# A nanobody against a Flavobacteriaceae DUF2853 protein

An aspartate in a surface loop is the landmark of this site on a DUF2853 family protein from Flavobacteriaceae. Beside it lie helices bearing methionine, aromatic and basic side chains. The binder is a nanobody, and both chains are numbered sequentially rather than by an antibody scheme. All structures and binding effects here are computed, not measured.

Target: MSKLDEKVGQYIEDVTKIVDKPDIDLLRKIAESMGPSIYNSDANTVASSDEEELKRVRKNFLVGKLGMEDSDKLNIAINAVIEKYGKSNRNKHRVVVYYLLTKYFNKEQVFK

Starting nanobody: EVQLVESGGGLVQAGGSLRLSCVASGIEAEDHKLAWYRQPPGNERDWVATILGSKLKYADSVKGRFTVSRDNAKNTLYLQMNSLEPEDTATYYCWDVDMQIWGQGTLVTVSS

In silico complex, binder last:
């Protein structure tokens, strides 16, 4: 079992708690795009209590990567994703956060 | 189009120094979480260093020998590598954590 398969398994577990039918192929594609950084704690989580990190998620991922128009509506989506992910989960996987946001805005084509 | 383009790799003797560059286009490098990774021949890509604003982090294997810096006017990230050893031989990659974009890599060969 590869290190990637172990991580994707963790991501599937988290996503299955949130949605009925996880898009496993998309989840794996997002994990693959992050490459070895998914094994590095400096880059593999999103600290939802860190306002500056959430601003970078909005500005650099949603606007920059997904091509969204920058507006306060993006914060609504980020907050919704954080709420759905996290009962007391302090270590939200970046792959899962990005997956949920990508699905929220129907931007799956960015990862094809 | 967002791109990261590494350069500055080459052949250097053990104990020597080399400075790598990563030129960013399509983003403002000072606003992004950026990192250096390296892939030794036949091995996985390993984390080297991260820069976010003025915050710097280094892998234990390179602390004290490698320094990351950024020139905002040139939109360029640098990796100054000193006291090089043969085990530092690798392809070095620039990575945008926020956008999930890799550069093409630049090869560093350290001869004994």
């Amino acid at each position: 079992m590869s290190k990637l398969d172990e991580k994707v398994g963790q991501y599937i577990e988290d996503v299955t708690k949130i949605v009925d039918k996880p898009d496993i192929d998309l989840l794996r594609k997002i994990a693959e795009s992050m490459g070895p950084s998914i094994y590095n704690s400096d880059a593999n989580t999103v600290a939802s209590s860190d306002e500056e990190e959430l601003k970078r998620v909005r500005k650099n991922f949603l606007v920059g990567k997904l091509g969204m128009e920058d507006s306060d509506k993006l914060n609504i989506a980020i907050n919704a994703v954080i709420e759905k992910y996290g009962k007391s989960n302090r270590n939200k996987h970046r792959v899962v956060v990005y997956y949920l946001l990508t699905k929220y805005f129907n931007k799956e084509q960015v990862f094809k | 189009e967002v791109q990261l383009v590494e350069s500055g790799g080459g052949l250097v003797q053990a104990g020597g120094s080399l400075r790598l560059s990563c030129v960013a286009s399509g983003i403002e490098a000072e606003d992004h979480k950026l990192a250096w990774y390296r892939q030794p021949p036949g091995n996985e890509r390993d984390w080297v260093a991260t820069i976010l604003g003025s915050k710097l982090k280094y892998a234990d294997s390179v602390k004290g020998r490698f320094t990351v810096s950024r020139d905002n006017a040139k939109n360029t990230l640098y990796l100054q590598m000193n006291s090089l050893e043969p085990e530092d031989t690798a392809t070095y990659y620039c990575w945008d954590v926020d956008m999930q974009i890799w550069g093409q890599g630049t090869l560093v060969t350290v001869s004994s």

That aspartate is Asp42, initially met by the binder's Lys33, Thr50 and Lys57, while CDR3 lies against the helices. Substitutions always refer to the binder, and each trial is compared with the best design so far, the template.

## CDR1 and CDR2, around Asn60 and Asp42

Trial 1 combines D31L and L34I in CDR1 with L56T in CDR2. Asp31 hydrogen-bonds through its backbone to the target's Asn60, and neither leucine makes steady contact. The set seems favorable to predicted binding, and this variant becomes the template. Leu31 keeps the backbone bond and the other two stay off the target, so the contacts neither explain the gain nor single out a substitution.

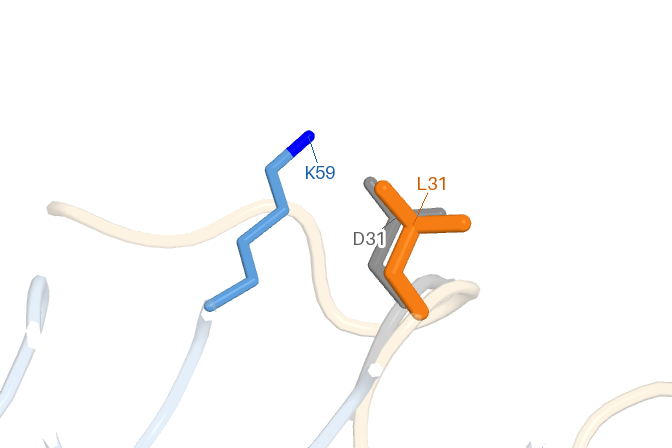
D31L near the target's Lys59, with the old side chain gray, the new one orange and target residues blue. In every panel, a dashed line is a polar contact in that particular model; only those that persist from model to model count as bonds in the text.

Trial 2 brings T50D and L52G in CDR2 and M99L in CDR3. Thr50 hydrogen-bonds to the target's Asp42, Leu52 rests on Arg56, and Met99 lies along Gly64 and Lys65. The prediction leaves the binder holding far less tightly, so the template stands. No reliable pose emerges. A carboxylate facing Asp42 could be repelled, but the other changes may contribute.

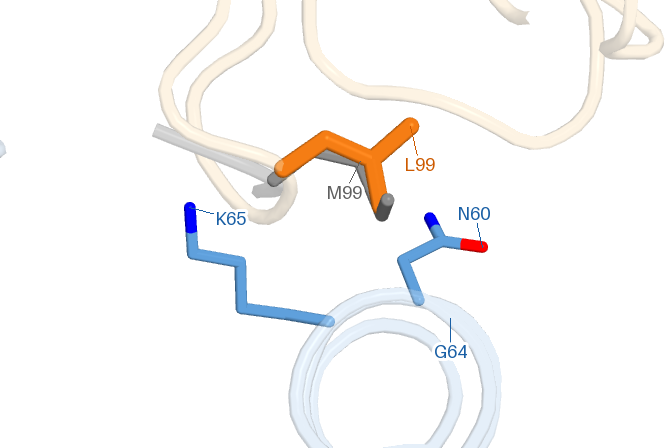
M99L beside the target's Asn60, Gly64 and Lys65.

Trial 3 makes L31I, T50V and L52R, at residues touching the target's Asn60, Asp42 and Arg56, respectively. The variant is modelled as a severely compromised binder and is dropped. Its placement is uncertain, though valine cannot supply threonine's hydrogen bond, and an arginine at 52 may be repelled by Arg56.

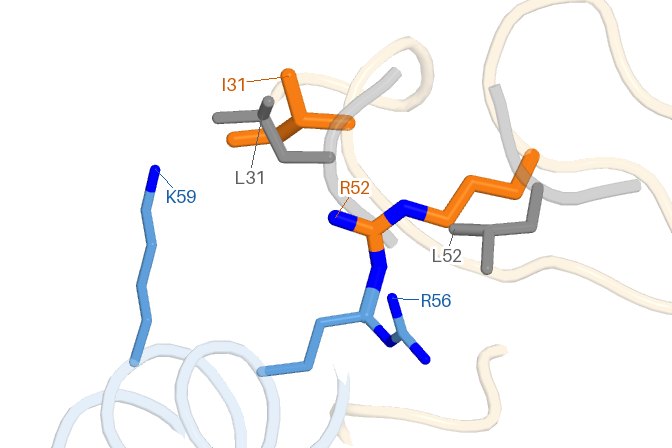
L52R and L31I with the target's Arg56 and Lys59.

## From CDR1 to the Met34 patch

Trial 4 alters the binder by H32N, K33H and Q100H. His32 bonds to the target's Asn60, Lys33 forms a salt bridge with Asp42, and CDR3's Gln100 bonds to Ser33 while touching Met34 and Tyr98. The predicted grip is greatly loosened, and the template stays. There is no dependable complex to inspect; a mostly neutral histidine at 33 is one possible liability.

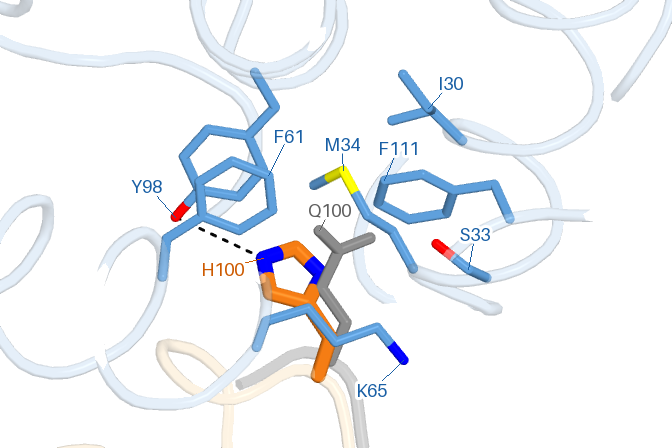
Q100H among the target's Ser33, Met34, Phe61, Tyr98 and Phe111.

Trial 5 makes Q100I alone, replacing the amide that bonds to the target's Ser33 and lies against Met34 and Tyr98. Of the two designs, the variant is by far the better predicted binder, and it becomes the template. Ile100 retains those neighbors and also reaches Phe61 and Phe111, probably fitting this largely hydrophobic patch better than glutamine does.

The binder's Asp98 rearranges too, trading its bonds to the target's Arg56 and Asn60 for a salt bridge to Arg94, a hydrogen bond to Tyr98 and contact with Phe61. Framework Tyr37 loses its bond to the target's Asn40.

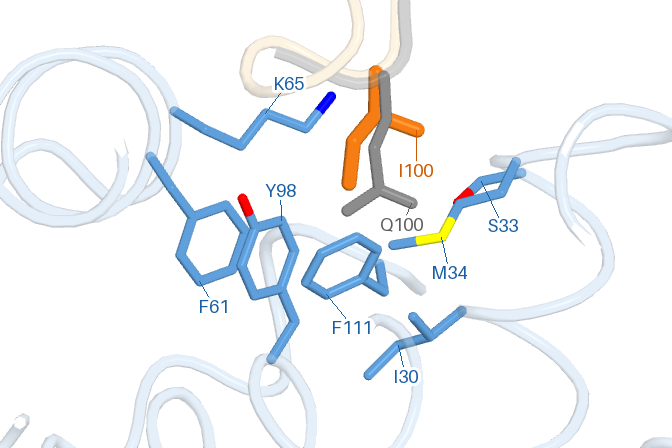
Q100I surrounded by the target's Ser33, Met34, Phe61, Tyr98 and Phe111.

## Along CDR1

Trial 6, H32R, replaces the histidine that packs against and hydrogen-bonds to the target's Asn60. It sharply reduces predicted binding and is not kept. Arginine makes the same kinds of contact, and the binder's Asp98 regains a bond to Asn60, but Leu31 loses its backbone bond there. The longer side chain may disturb how CDR1 sits.

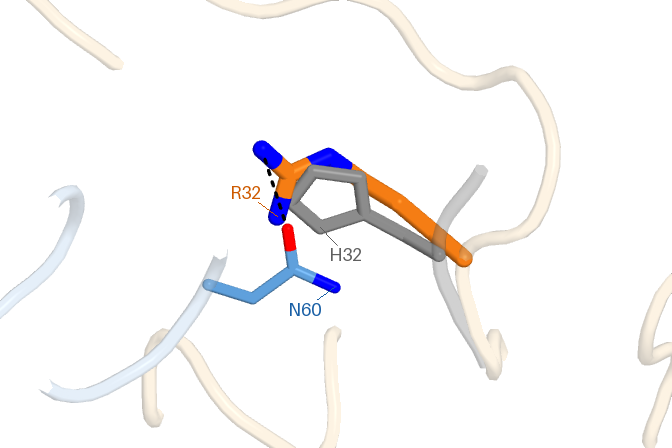
H32R next to the target's Asn60.

Trial 7, E28T, changes a glutamate with no lasting target contact. It appears strongly unfavorable to computed binding, so Glu28 stays. Threonine is also clear of the target, leaving the loss unexplained by contacts; loop shape or overall charge might matter.

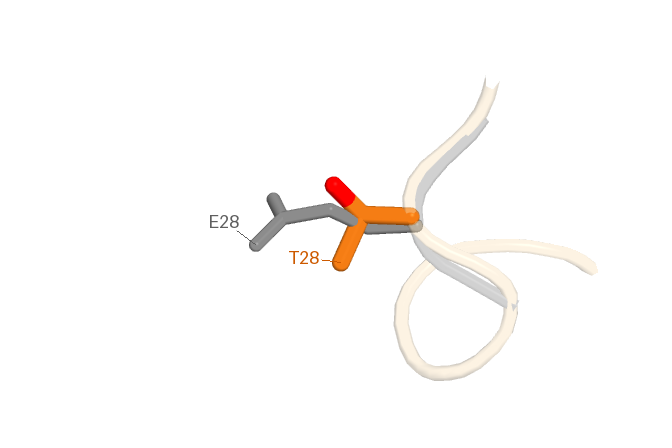
E28T, with no target residue close enough to draw.

Trial 8, A29V, changes the neighboring alanine, likewise off the interface. The binder is expected to hold more tightly, and Val29 joins the template. It makes no steady contact either, so any benefit is presumably indirect, perhaps through a steadier loop.

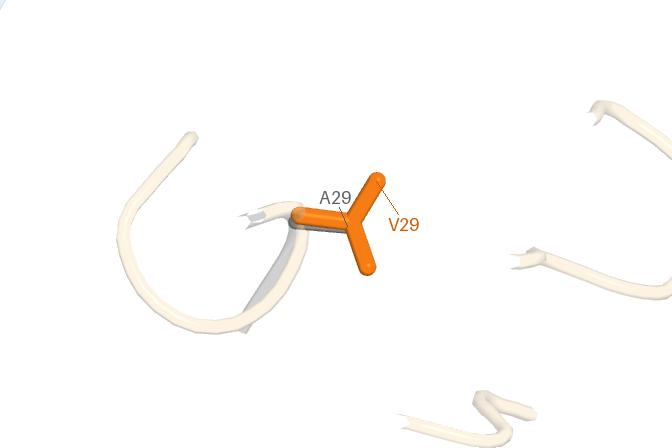
A29V, with no target residue within drawing range.

## CDR2 and CDR3, facing Arg56, Arg94 and Tyr98

Trial 9 combines L52Q, V97I and I100Y. Leu52 touches the target's Arg56, CDR3's Val97 sits against Ala43 and Arg94, and Ile100 occupies the Met34 patch. The variant behaves as a badly compromised binder in the prediction and is set aside. Without a trustworthy pose, crowding by the larger CDR3 side chains is only a guess.

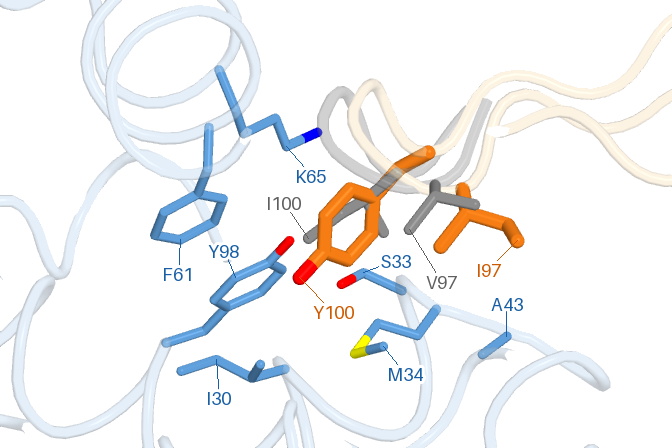
I100Y and V97I with the target's Met34, Ala43, Phe61 and Tyr98.

Trial 10 introduces T50R, K57R and D98G. Thr50 and CDR2's Lys57 engage the target's Asp42, while Asp98 bonds to Arg94 and Tyr98. The modelled grip slackens greatly, and the template remains. Arg50 forms a salt bridge with Asp42, but Arg57 disengages and Gly98 only grazes the target. The binder's Lys33 now lies near the target's like-charged Arg94, and framework Trp102 loses Ser33 and Met34. The new ion pair apparently cannot offset these losses.

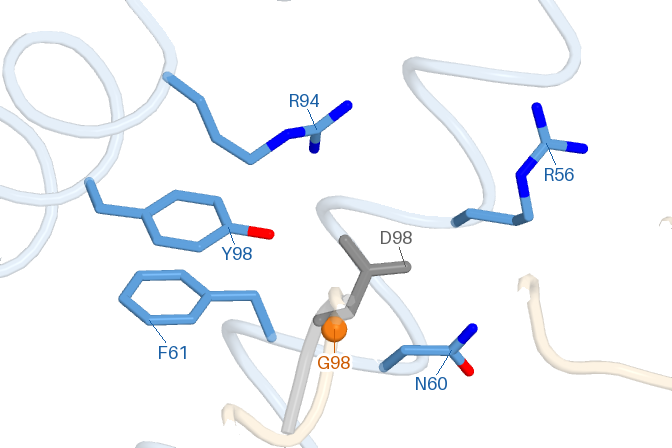
D98G amid the target's Arg56, Asn60, Phe61, Arg94 and Tyr98.

Trial 11, V97T, puts a hydroxyl in place of a methyl on the valine touching the target's Ala43 and Arg94. The template is the better predicted binder and is retained. Thr97 keeps Arg94 but loses Ala43, suggesting a preference for nonpolar contact. The binder's Lys33 again approaches Arg94, and Asp98 leaves Phe61 while regaining bonds to Arg56 and Asn60.

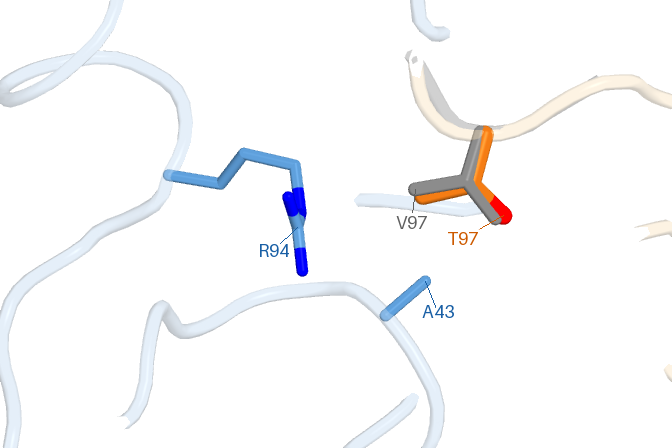
V97T beside the target's Ala43 and Arg94.

Trial 12 groups V97E, M99Q and I100L, at residues lying respectively against the target's Ala43 and Arg94, Gly64 and Lys65, and the Met34 patch. Together they greatly reduce predicted binding and are discarded. Glu97 pairs with Arg94 but comes near the target's Glu53. Gln99 adds a bond to the Asn60 backbone, while Leu100 loses Ser33 and Phe61. Farther off, the binder's Trp47 and Thr50 release Asp42, and Lys33 nears Arg56. Lost packing and like charges may outweigh the added bonds.

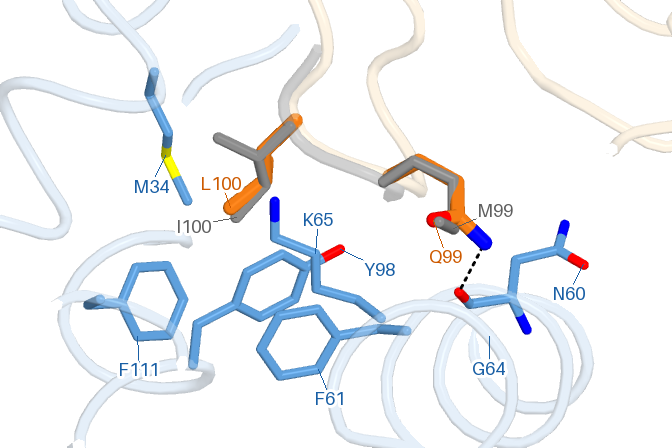
I100L and M99Q with the target's Met34, Asn60, Phe61, Gly64, Lys65, Tyr98 and Phe111.

Trial 13 makes T50R, L52Y and D98L. The old residues contact the target's Asp42, Arg56, and Arg94 and Tyr98, respectively. The combination looks highly unfavorable to predicted binding and is not adopted. The pose is unresolved, but leucine cannot make aspartate's polar bonds, and both CDR2 replacements add bulk.

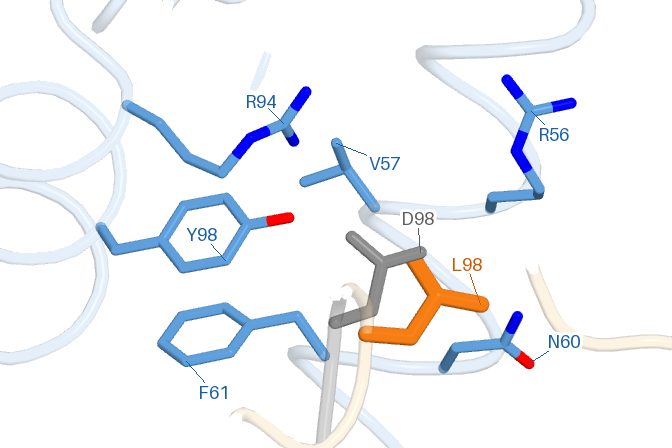
D98L, laid onto the template's pose, near the target's Arg56, Asn60, Phe61, Arg94 and Tyr98.

Trial 14 isolates V97I, enlarging the side chain against the target's Ala43 and Arg94. The binder is expected to hold less tightly, so valine stays. Isoleucine touches the same residues, and the contacts offer no explanation. Taken with the threonine result, this suggests that both size and polarity matter here.

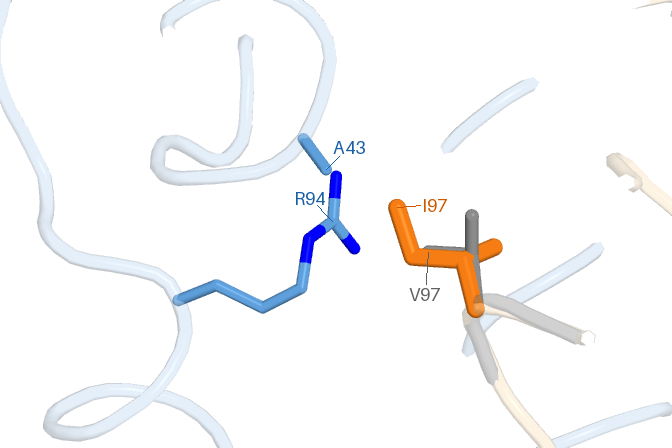
V97I against the target's Ala43 and Arg94.

## Asn60 and the neighboring aromatics

Trial 15 isolates L31I, where leucine's backbone bonds to the target's Asn60. The variant is modelled as about equivalent to the template, which is kept. Ile31 preserves that bond and adds contact with Lys59, to no evident benefit. This points toward T50V or L52R as the trouble in trial 3, although the template has since changed.

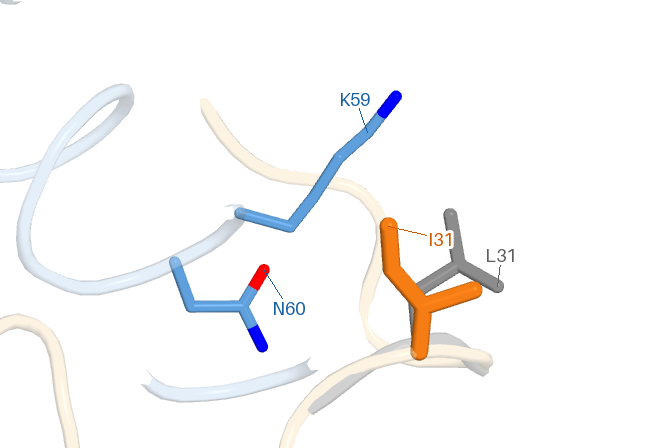
L31I alongside the target's Lys59 and Asn60.

Trial 16 applies T50N, D98M and I100D to the residues engaging the target's Asp42, Arg94 and Tyr98, and the Met34 patch, respectively. The computed grip is much weakened, and none is carried forward. No convincing pose results. Removing a charge beside Arg94 and placing one among hydrophobic residues could both be costly.

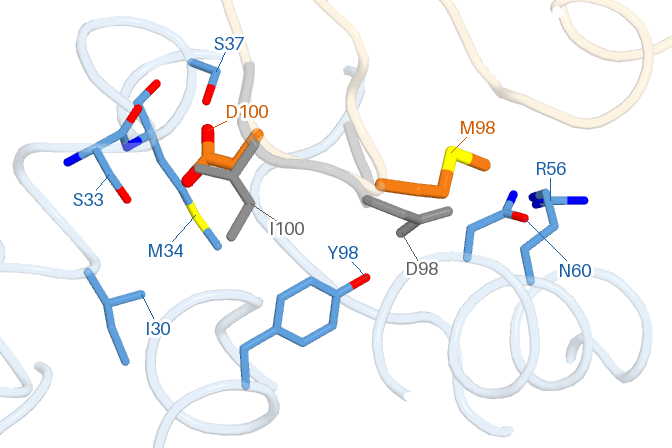
D98M and I100D, laid onto the template's pose, with the target's Ser33, Met34, Arg56, Asn60 and Tyr98.

Trial 17 makes D98M alone. Asp98 bonds to the target's Arg94 and Tyr98 and lies against Arg56, Asn60 and Phe61. The template is much the better predicted binder and stays. This one substitution is enough to leave the pose uncertain, suggesting that the carboxylate anchors CDR3 among the arginines. That fits the earlier variants carrying glycine or leucine here.

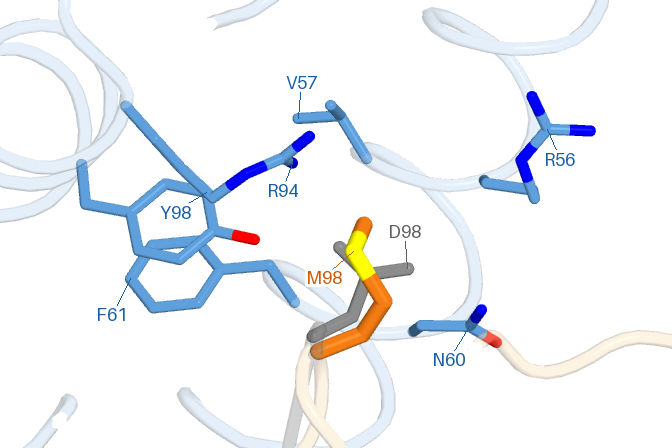
D98M facing the target's Arg56, Asn60, Phe61, Arg94 and Tyr98.

Trial 18 makes I100L alone, where isoleucine touches the target's Ser33, Met34, Phe61, Tyr98 and Phe111. It markedly reduces predicted binding and is not kept. Leucine retains all those neighbors except Phe61, and the binder's Asp98 regains its bond to Asn60. Since the two side chains are isomers, branching seems to matter beyond hydrophobicity.

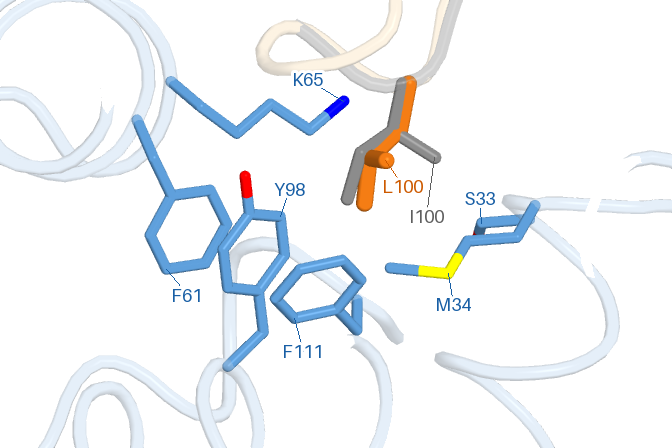
I100L among the target's Ser33, Met34, Phe61, Tyr98 and Phe111.

## What the target asks of a binder

The best design is the trial 8 variant, carrying A29V, D31L, L34I, L56T and Q100I. It has a confidently modelled interface and is predicted to bind far better than the starting nanobody.

Final sequence: EVQLVESGGGLVQAGGSLRLSCVASGIEVELHKIAWYRQPPGNERDWVATILGSKTKYADSVKGRFTVSRDNAKNTLYLQMNSLEPEDTATYYCWDVDMIIWGQGTLVTVSS

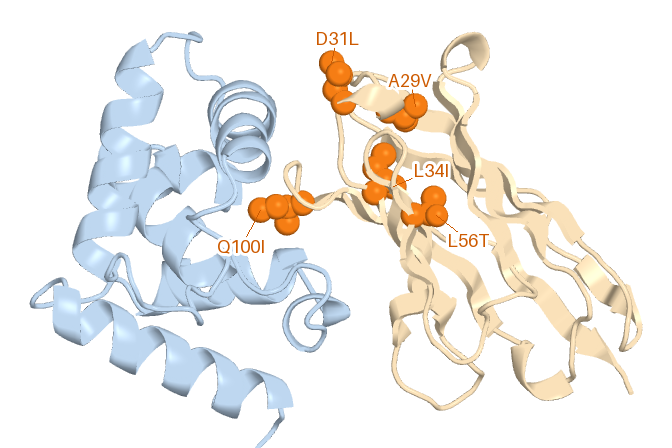
The final complex, with the target pale blue, the binder pale orange and side chains that differ from the start as orange spheres.

The predictions favor a closely fitted CDR3. Binder position 100 prefers isoleucine, which reaches the target's Phe61 where glutamine and leucine do not. Position 98 wants aspartate facing Arg94 and Tyr98, and position 97 prefers valine against Ala43 to a larger or more polar residue.

In CDR1, they favor histidine over arginine at 32, against the target's Asn60, and accept leucine or isoleucine at 31. Glu28 and Val29 are preferred despite making no steady contact.

The binder's Lys33, Trp47, Thr50 and Lys57 surround the target's Asp42, while Leu52 meets Arg56 and Met99 meets Gly64 and Lys65. Keeping them is prudent, though none was tested alone. The predictions argue against removing the charge at 98, crowding like charges together, or assuming that an extra polar bond will repay lost packing.